# Mutating a nanobody against a putative reverse transcriptase-like protein

Target, a putative reverse transcriptase-like protein from a viral metagenome: MEVWIDGSTTVVCVVIDGFKPVVQAADGTRRVTNNEGEYYALIHALKELVSLGMCDQAIDIMSDSELMVRQINGQYQIRNERLRALHQEATRLLGLFRRVELKHIPRERNEAGVILERGYK

Starting nanobody, numbered sequentially along the chain: EVQLQASGGGLVQAGGSLRLSCAASGSTSSINIMAWYRQSPGKERELVAKSTGEYTYYADSVKGRFTISNDAAKNTVDLQMNSLKPEDTAVYYCNAGSRTPGGGYDEDNAVWGQGTQVTVSS

In silico complex, binder last:
Amino acid sequence: MEVWIDGSTTVVCVVIDGFKPVVQAADGTRRVTNNEGEYYALIHALKELVSLGMCDQAIDIMSDSELMVRQINGQYQIRNERLRALHQEATRLLGLFRRVELKHIPRERNEAGVILERGYK
Amino acid sequence: EVQLQASGGGLVQAGGSLRLSCAASGSTSSINIMAWYRQSPGKERELVAKSTGEYTYYADSVKGRFTISNDAAKNTVDLQMNSLKPEDTAVYYCNAGSRTPGGGYDEDNAVWGQGTQVTVSS
Repeated sequence: MEVWIDGSTTVVCVVIDGFKPVVQAADGTRRVTNNEGEYYALIHALKELVSLGMCDQAIDIMSDSELMVRQINGQYQIRNERLRALHQEATRLLGLFRRVELKHIPRERNEAGVILERGYK
Repeated sequence: EVQLQASGGGLVQAGGSLRLSCAASGSTSSINIMAWYRQSPGKERELVAKSTGEYTYYADSVKGRFTISNDAAKNTVDLQMNSLKPEDTAVYYCNAGSRTPGGGYDEDNAVWGQGTQVTVSS
């Protein structure tokens, strides 16, 4: 199962293969940084997959945020306090899944980014 | 290394309750995921509940009846089982581990406790 995510300073987009795209607020109370927005997109995607009962599925999550992908994969340190908190939350959600992988893709190939570009950026 | 000890199994009437406990000892600093599985005779082991701290997951068959909870002070994870049914009869196992970077939770590489028998009579 493939999932595409993209986040902005105010909204996130989650595209789960076979479902309608979902756009919703990133934090919901304030503007965030672009890096924080990418983490909110991941967190919202994981919560949606849990709600759909998909924790036993093989899932590939596509993101154009190289920073987030490398941080989640243990390749980069997280020095920013707000990003560290979001990383902890994302990691706790990822632990519910039997087989999940976060993959870096080019921005032009991110279906979630296309949706945000049309209406929200 | 980590060792797990599960306890609290027993015989109970249908509609009753049991509380299972899984205590972790040893080098527990790397453990952040704990789960309960069960296995009935002739069936494959199945996930019952999983906890990663603030987030939990339940199998559909137990949702609303079972509650997983952590006690960080005691290094335990408990499974409160309410409204028990004969089909909940199984050996219950806890396991513990961590997320593999770049992936999810691999139960095959987790530490497993000894099973505790739960028998629900009709």

All structures and outcomes here were computed, with prediction rather than an assay deciding each verdict.

## Mutant 1

The pair p.Pro101Ile + p.Glu107Asp ranked far below the starting design. In CDR3, Pro101 had grazed target Asn73 and Gly74, while Glu107 had formed a salt bridge with target Arg98. The mutant could not be placed reliably, and neither mutation could be singled out.

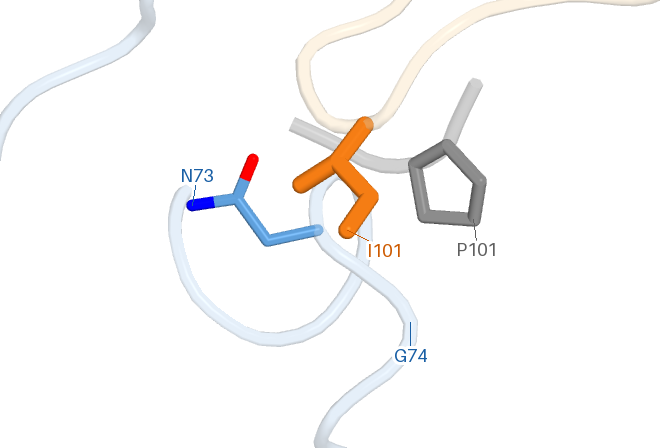
Close-up of p.Pro101Ile near target Asn73 and Gly74, with the old side chain gray, the new one orange and target residues blue. Dashes in these pictures mark polar contacts in a single prediction; the text follows the consensus of the predictions, so the two can differ.

## Mutant 2

With p.Thr52Ser + p.Pro101Asn came a predicted gain and a new incumbent. In CDR2, Ser52 kept threonine's hydrogen bond to the target Arg92 backbone and its packing on Gly95 and Leu96, but stopped packing on Arg92. Asn101 only brushed target Asn73. Binder Tyr57 gained contacts with target Gly53 and Leu96, suggesting that CDR2 sat more snugly, though either mutation could have been responsible.

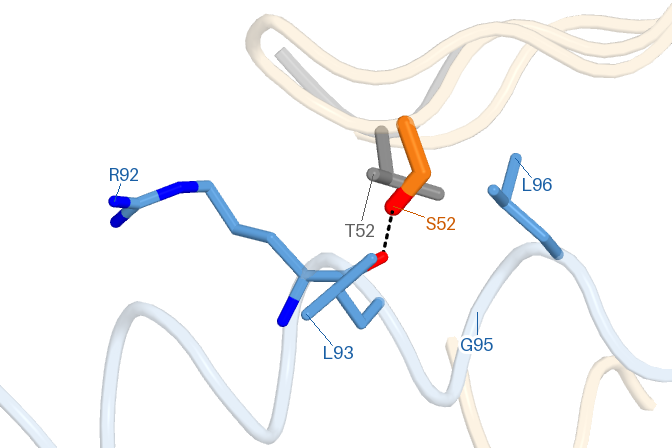
The p.Thr52Ser site with target Arg92, Leu93, Gly95 and Leu96.

## Mutant 3

The mutation p.Lys50Pro brought a large predicted loss. Lys50 in CDR2 had rested against target Leu96, and the mutant had no dependable pose. Proline lacks lysine's reach and a backbone NH, so it may have disturbed both the contact and the local fold.

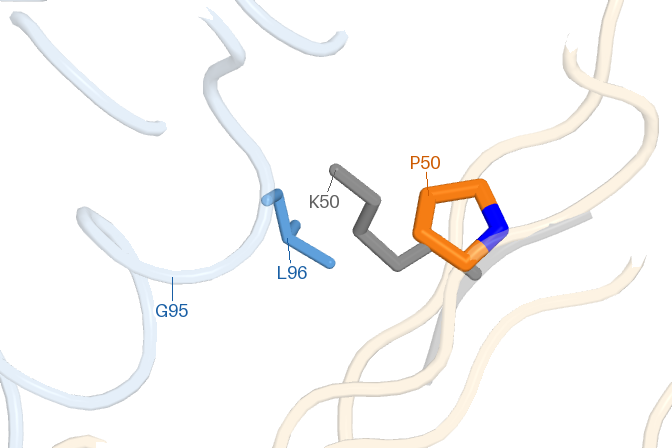
The p.Lys50Pro mutant laid onto the earlier pose, beside target Gly95 and Leu96.

## Mutant 4

Next, p.Tyr55Ala ranked lower than the incumbent. This CDR2 tyrosine had lain across target Lys47, Glu89, Arg92, Leu93 and Leu96, hydrogen-bonding to Glu89. Alanine retained only the last three contacts, and binder Glu54 lost its salt bridge to Arg92. The ring and hydroxyl apparently suited this partly charged, partly hydrophobic surface.

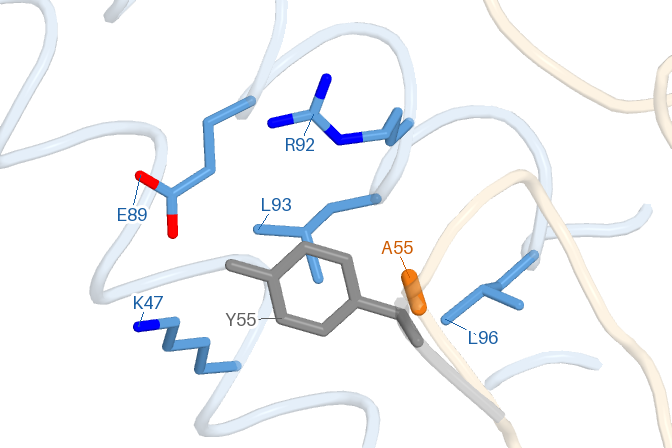
The p.Tyr55Ala site with target Lys47, Glu89, Arg92, Leu93 and Leu96.

## Mutant 5

A predicted loss followed p.Ser51Tyr. Ser51 in CDR2 had only skimmed target Leu96, and tyrosine found no lasting contact. Binder Glu54 stopped packing on target Arg92, and binder Tyr57 lost its hydrogen bond to target Gly53, so the added bulk may have unsettled the loop.

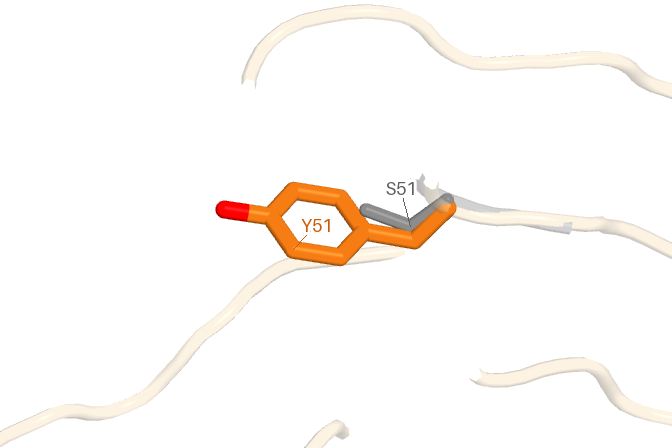
Close-up of p.Ser51Tyr, with no target residue near enough to be drawn.

## Mutant 6

The p.Lys50Trp mutant ranked far lower. Lysine's contact with target Leu96 gave way to an unreliable pose. Since proline had also fared badly, bulk alone was an unlikely explanation; the site seemed to need a long, flexible, positively charged side chain.

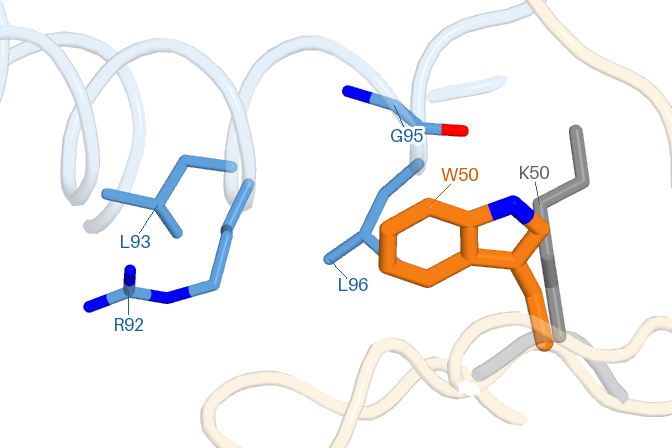
The p.Lys50Trp mutant laid onto the earlier pose, with target Arg92, Leu93, Gly95 and Leu96.

## Mutant 7

In CDR1, p.Ile33Val ranked higher and became the incumbent. Both residues packed on target Gly95, so the contacts did not explain the gain. Glycine leaves the helix backbone exposed, and the shorter valine perhaps fitted against it more easily.

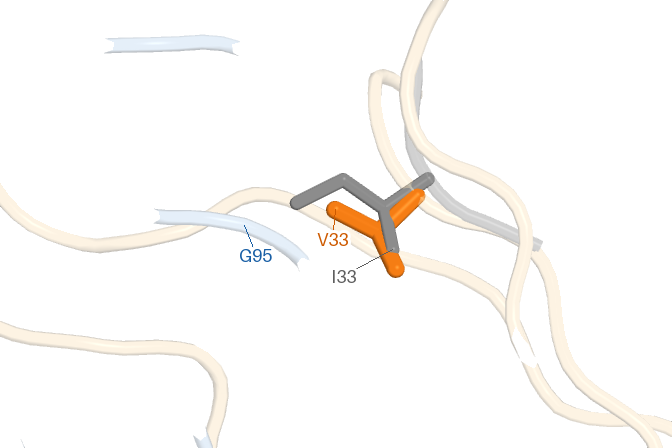
Close-up of p.Ile33Val against target Gly95.

## Mutant 8

Together, p.Gly102Tyr + p.Gly104Phe produced a predicted loss. Both CDR3 glycines had touched the target only lightly. Tyr102 packed on target Asn73, but Phe104 merely grazed its surroundings, and binder Lys50 lost a hydrogen bond to the target Leu96 backbone. The rings may have cost the loop useful flexibility.

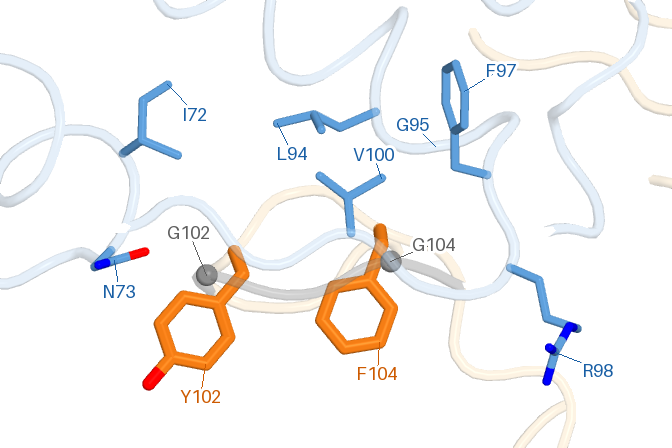
The p.Gly102Tyr + p.Gly104Phe sites with target Ile72, Asn73, Leu94, Gly95, Phe97, Arg98 and Val100.

## Mutant 9

On its own, p.Glu107Asp ranked lower. Glu107 had packed against target Arg98 and formed a salt bridge with it, whereas Asp107 held no stable contact. The charge was the same, but a side chain one carbon shorter probably fell short in this pose.

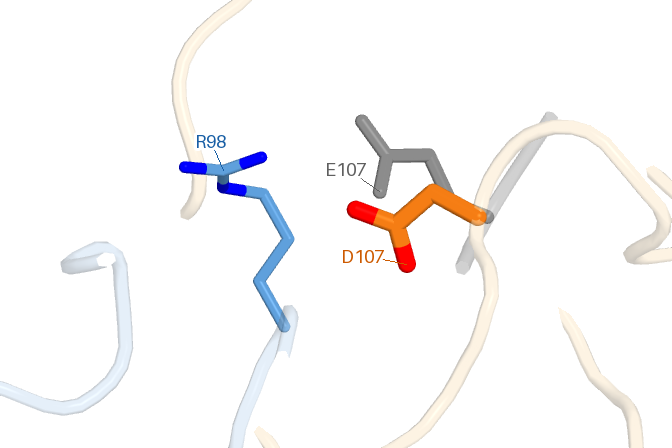
Close-up of p.Glu107Asp near target Arg98.

## Mutant 10

The combination p.Tyr57Ser + p.Gly104Trp also ranked below the incumbent. Tyr57 in CDR2 had hydrogen-bonded to the target Gly53 backbone and packed on Gly53, Cys55 and Leu96; serine kept only Leu96. Trp104 gained packing on target Arg99 and Val100. Losing tyrosine's reach was a plausible cause, though the two effects were not separated.

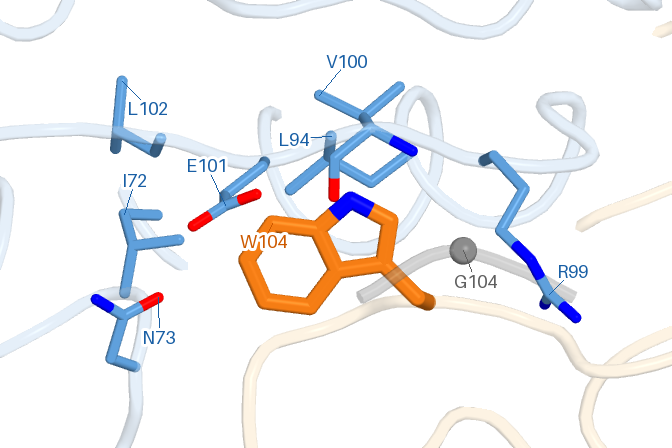
The p.Gly104Trp site with target Ile72, Asn73, Leu94 and Arg99 to Leu102.

## Mutant 11

A predicted gain made p.Glu107Asp + p.Asn109Lys the incumbent. Asp107 still packed on target Arg98 but exchanged glutamate's salt bridge for a hydrogen bond between backbones. The framework joined in: binder Tyr37 and Arg45 engaged Arg98, and binder Leu47 packed on target Cys55. Some contacts of binder Lys50, Tyr55 and Tyr105 disappeared.

Neither Asn109 nor Lys109 held a steady target contact. Yet Asp107 alone had ranked lower, so lysine made the difference in this pairing, perhaps by rearranging CDR3.

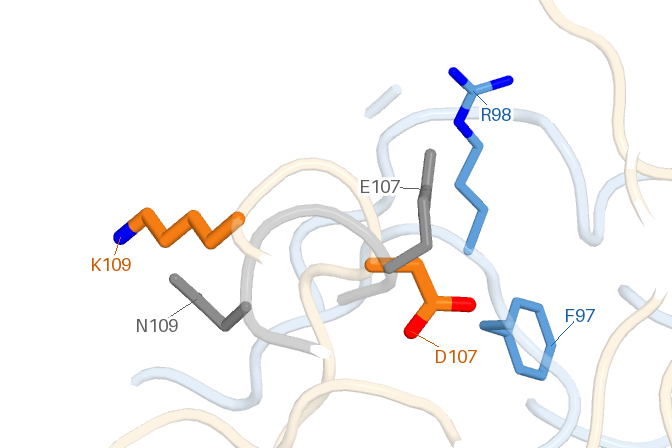
The p.Glu107Asp + p.Asn109Lys sites with target Phe97 and Arg98, the old binder laid onto the new pose.

## Mutant 12

The pair p.Ser51Asn + p.Tyr57His ranked far lower. Asn51 lost serine's faint contact with target Leu96. His57 packed only on target Cys55, giving up Gly53 and Leu96. The new framework contacts vanished too, suggesting that the effect spread beyond CDR2.

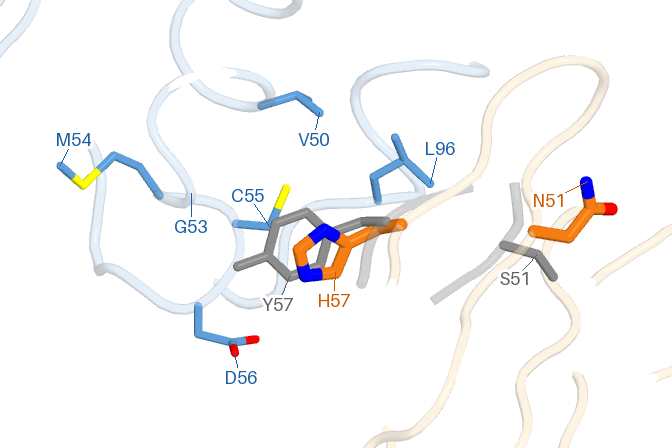
The p.Ser51Asn + p.Tyr57His sites with target Val50, Gly53 to Asp56 and Leu96.

## Mutant 13

With p.Gly102His + p.Asp107Glu, the predicted loss was large. His102, like glycine, only brushed the target near Asn73. Restored Glu107 lost aspartate's contacts with target Arg98 without recovering the salt bridge, and the framework contacts went as well. The preferred acid may have depended on its neighbors, although His102 could also have been responsible.

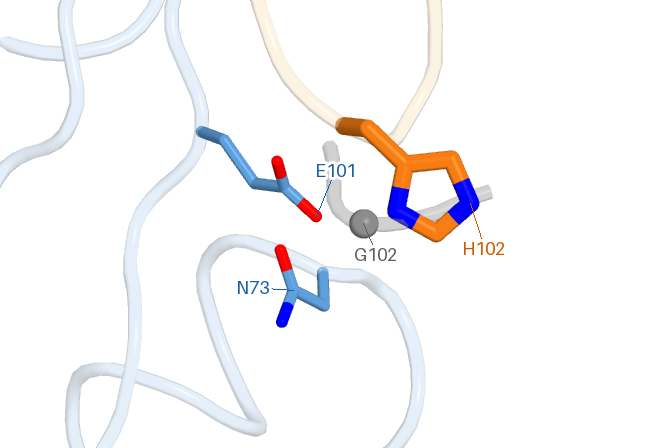
Close-up of p.Gly102His with target Asn73 and Glu101.

## Mutant 14

The single mutation p.Asp106Leu ranked far below the incumbent. Asp106 in CDR3 had packed on target Arg99 and formed a salt bridge with it. Leucine, similar in shape but uncharged, kept no lasting contact, and the framework contacts were lost. The charge pair probably helped hold CDR3 in place.

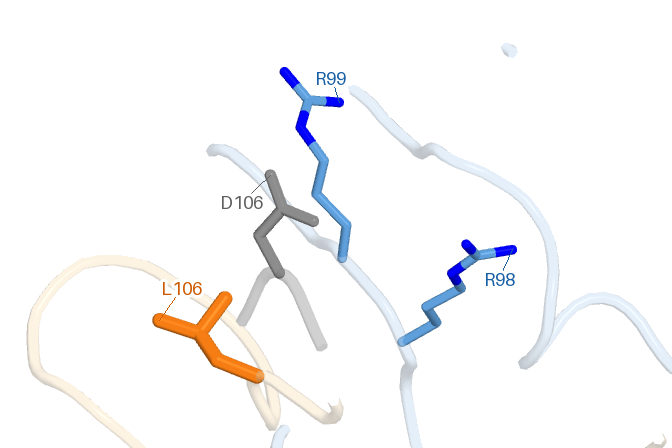
The p.Asp106Leu site with target Arg98 and Arg99.

## Mutant 15

Alone, p.Tyr57His gave a large predicted loss, so mutant 12 had not needed Asn51 to fall so far. Histidine again kept target Cys55 but lost Gly53 and Leu96, along with the framework contacts. Its smaller ring apparently could not span the patch that tyrosine covered.

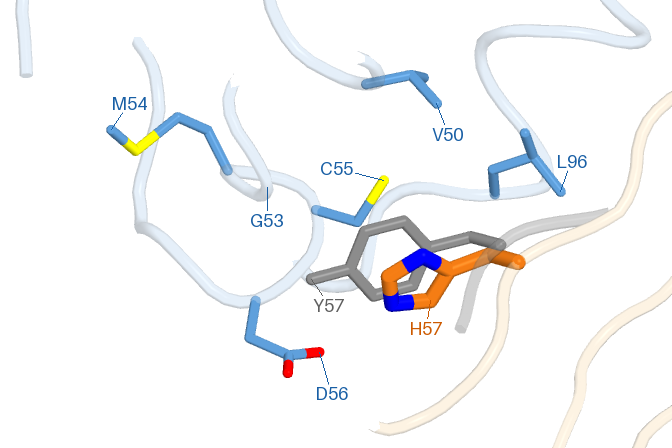
Close-up of p.Tyr57His with target Val50, Gly53 to Asp56 and Leu96.

## Mutant 16

The p.Gly102Tyr + p.Asp108Trp mutant ranked much lower. Tyr102 turned glycine's light touch on target Ile72 into packing, but Trp108 in CDR3 replaced a salt bridge to target Arg98 with a glancing contact. The pose shifted and the framework contacts disappeared. Either the missing charge or the added bulk could have contributed.

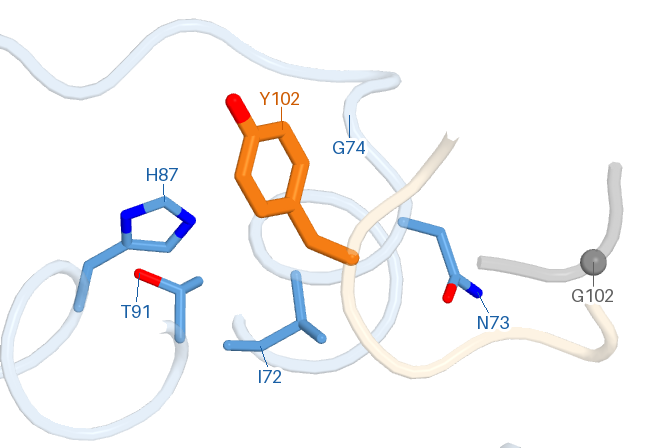
The p.Gly102Tyr site with target Ile72, Asn73, Gly74, His87 and Thr91, the old binder laid onto the new pose.

## Mutant 17

A large predicted loss came with p.Lys50Gln + p.Gly104Tyr. Lys50 had hydrogen-bonded to the backbone of target Gly95 and Phe97 and packed on Gly95 and Leu96, while Gly104 had skimmed target Val100 and Glu101. The mutant yielded no trustworthy pose. Lysine's positive charge plausibly suited the carbonyls at the helix end, but Tyr104 could have shared the blame.

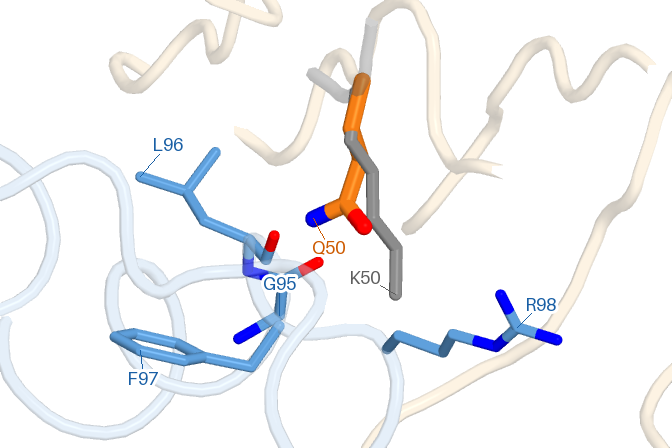
The mutant carrying p.Lys50Gln laid onto the earlier pose, with target Gly95 to Arg98.

## The final design and what the target wanted

The best design was mutant 11, carrying p.Ile33Val + p.Thr52Ser + p.Pro101Asn + p.Glu107Asp + p.Asn109Lys. It ranked far higher than the start, with a confidently predicted interface.

Final sequence: EVQLQASGGGLVQAGGSLRLSCAASGSTSSINVMAWYRQSPGKERELVAKSSGEYTYYADSVKGRFTISNDAAKNTVDLQMNSLKPEDTAVYYCNAGSRTNGGGYDDDKAVWGQGTQVTVSS

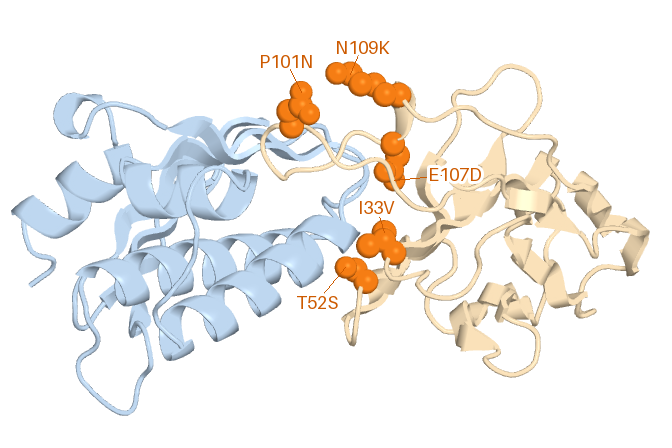
The whole final complex, with the target pale blue, the binder pale orange and side chains differing from the start as orange spheres.

Around the target helix from Glu89 to Leu96, the predictions favored compact binder residues, Val33 and Ser52, and a long, positive Lys50 reaching the backbone at its end. They also favored tyrosines that both packed and hydrogen-bonded: binder Tyr55 toward target Glu89 and Tyr57 toward target Gly53. Binder Glu54 paired with target Arg92.

At target Arg98 and Arg99, the predictions favored an acidic CDR3. Binder Asp106 and Asp108 supplied salt bridges, while Asp107 contributed a backbone hydrogen bond and was favored only alongside Lys109. Binder Tyr105 bonded to the target Val100 backbone, and framework Tyr37, Arg45 and Leu47 widened the interface.

The predictions argued against replacing binder Lys50 or Ser51, shrinking either CDR2 tyrosine, or removing the CDR3 charges. Every mutant with a ring at binder position 102 or 104 also ranked lower, though each carried a second mutation.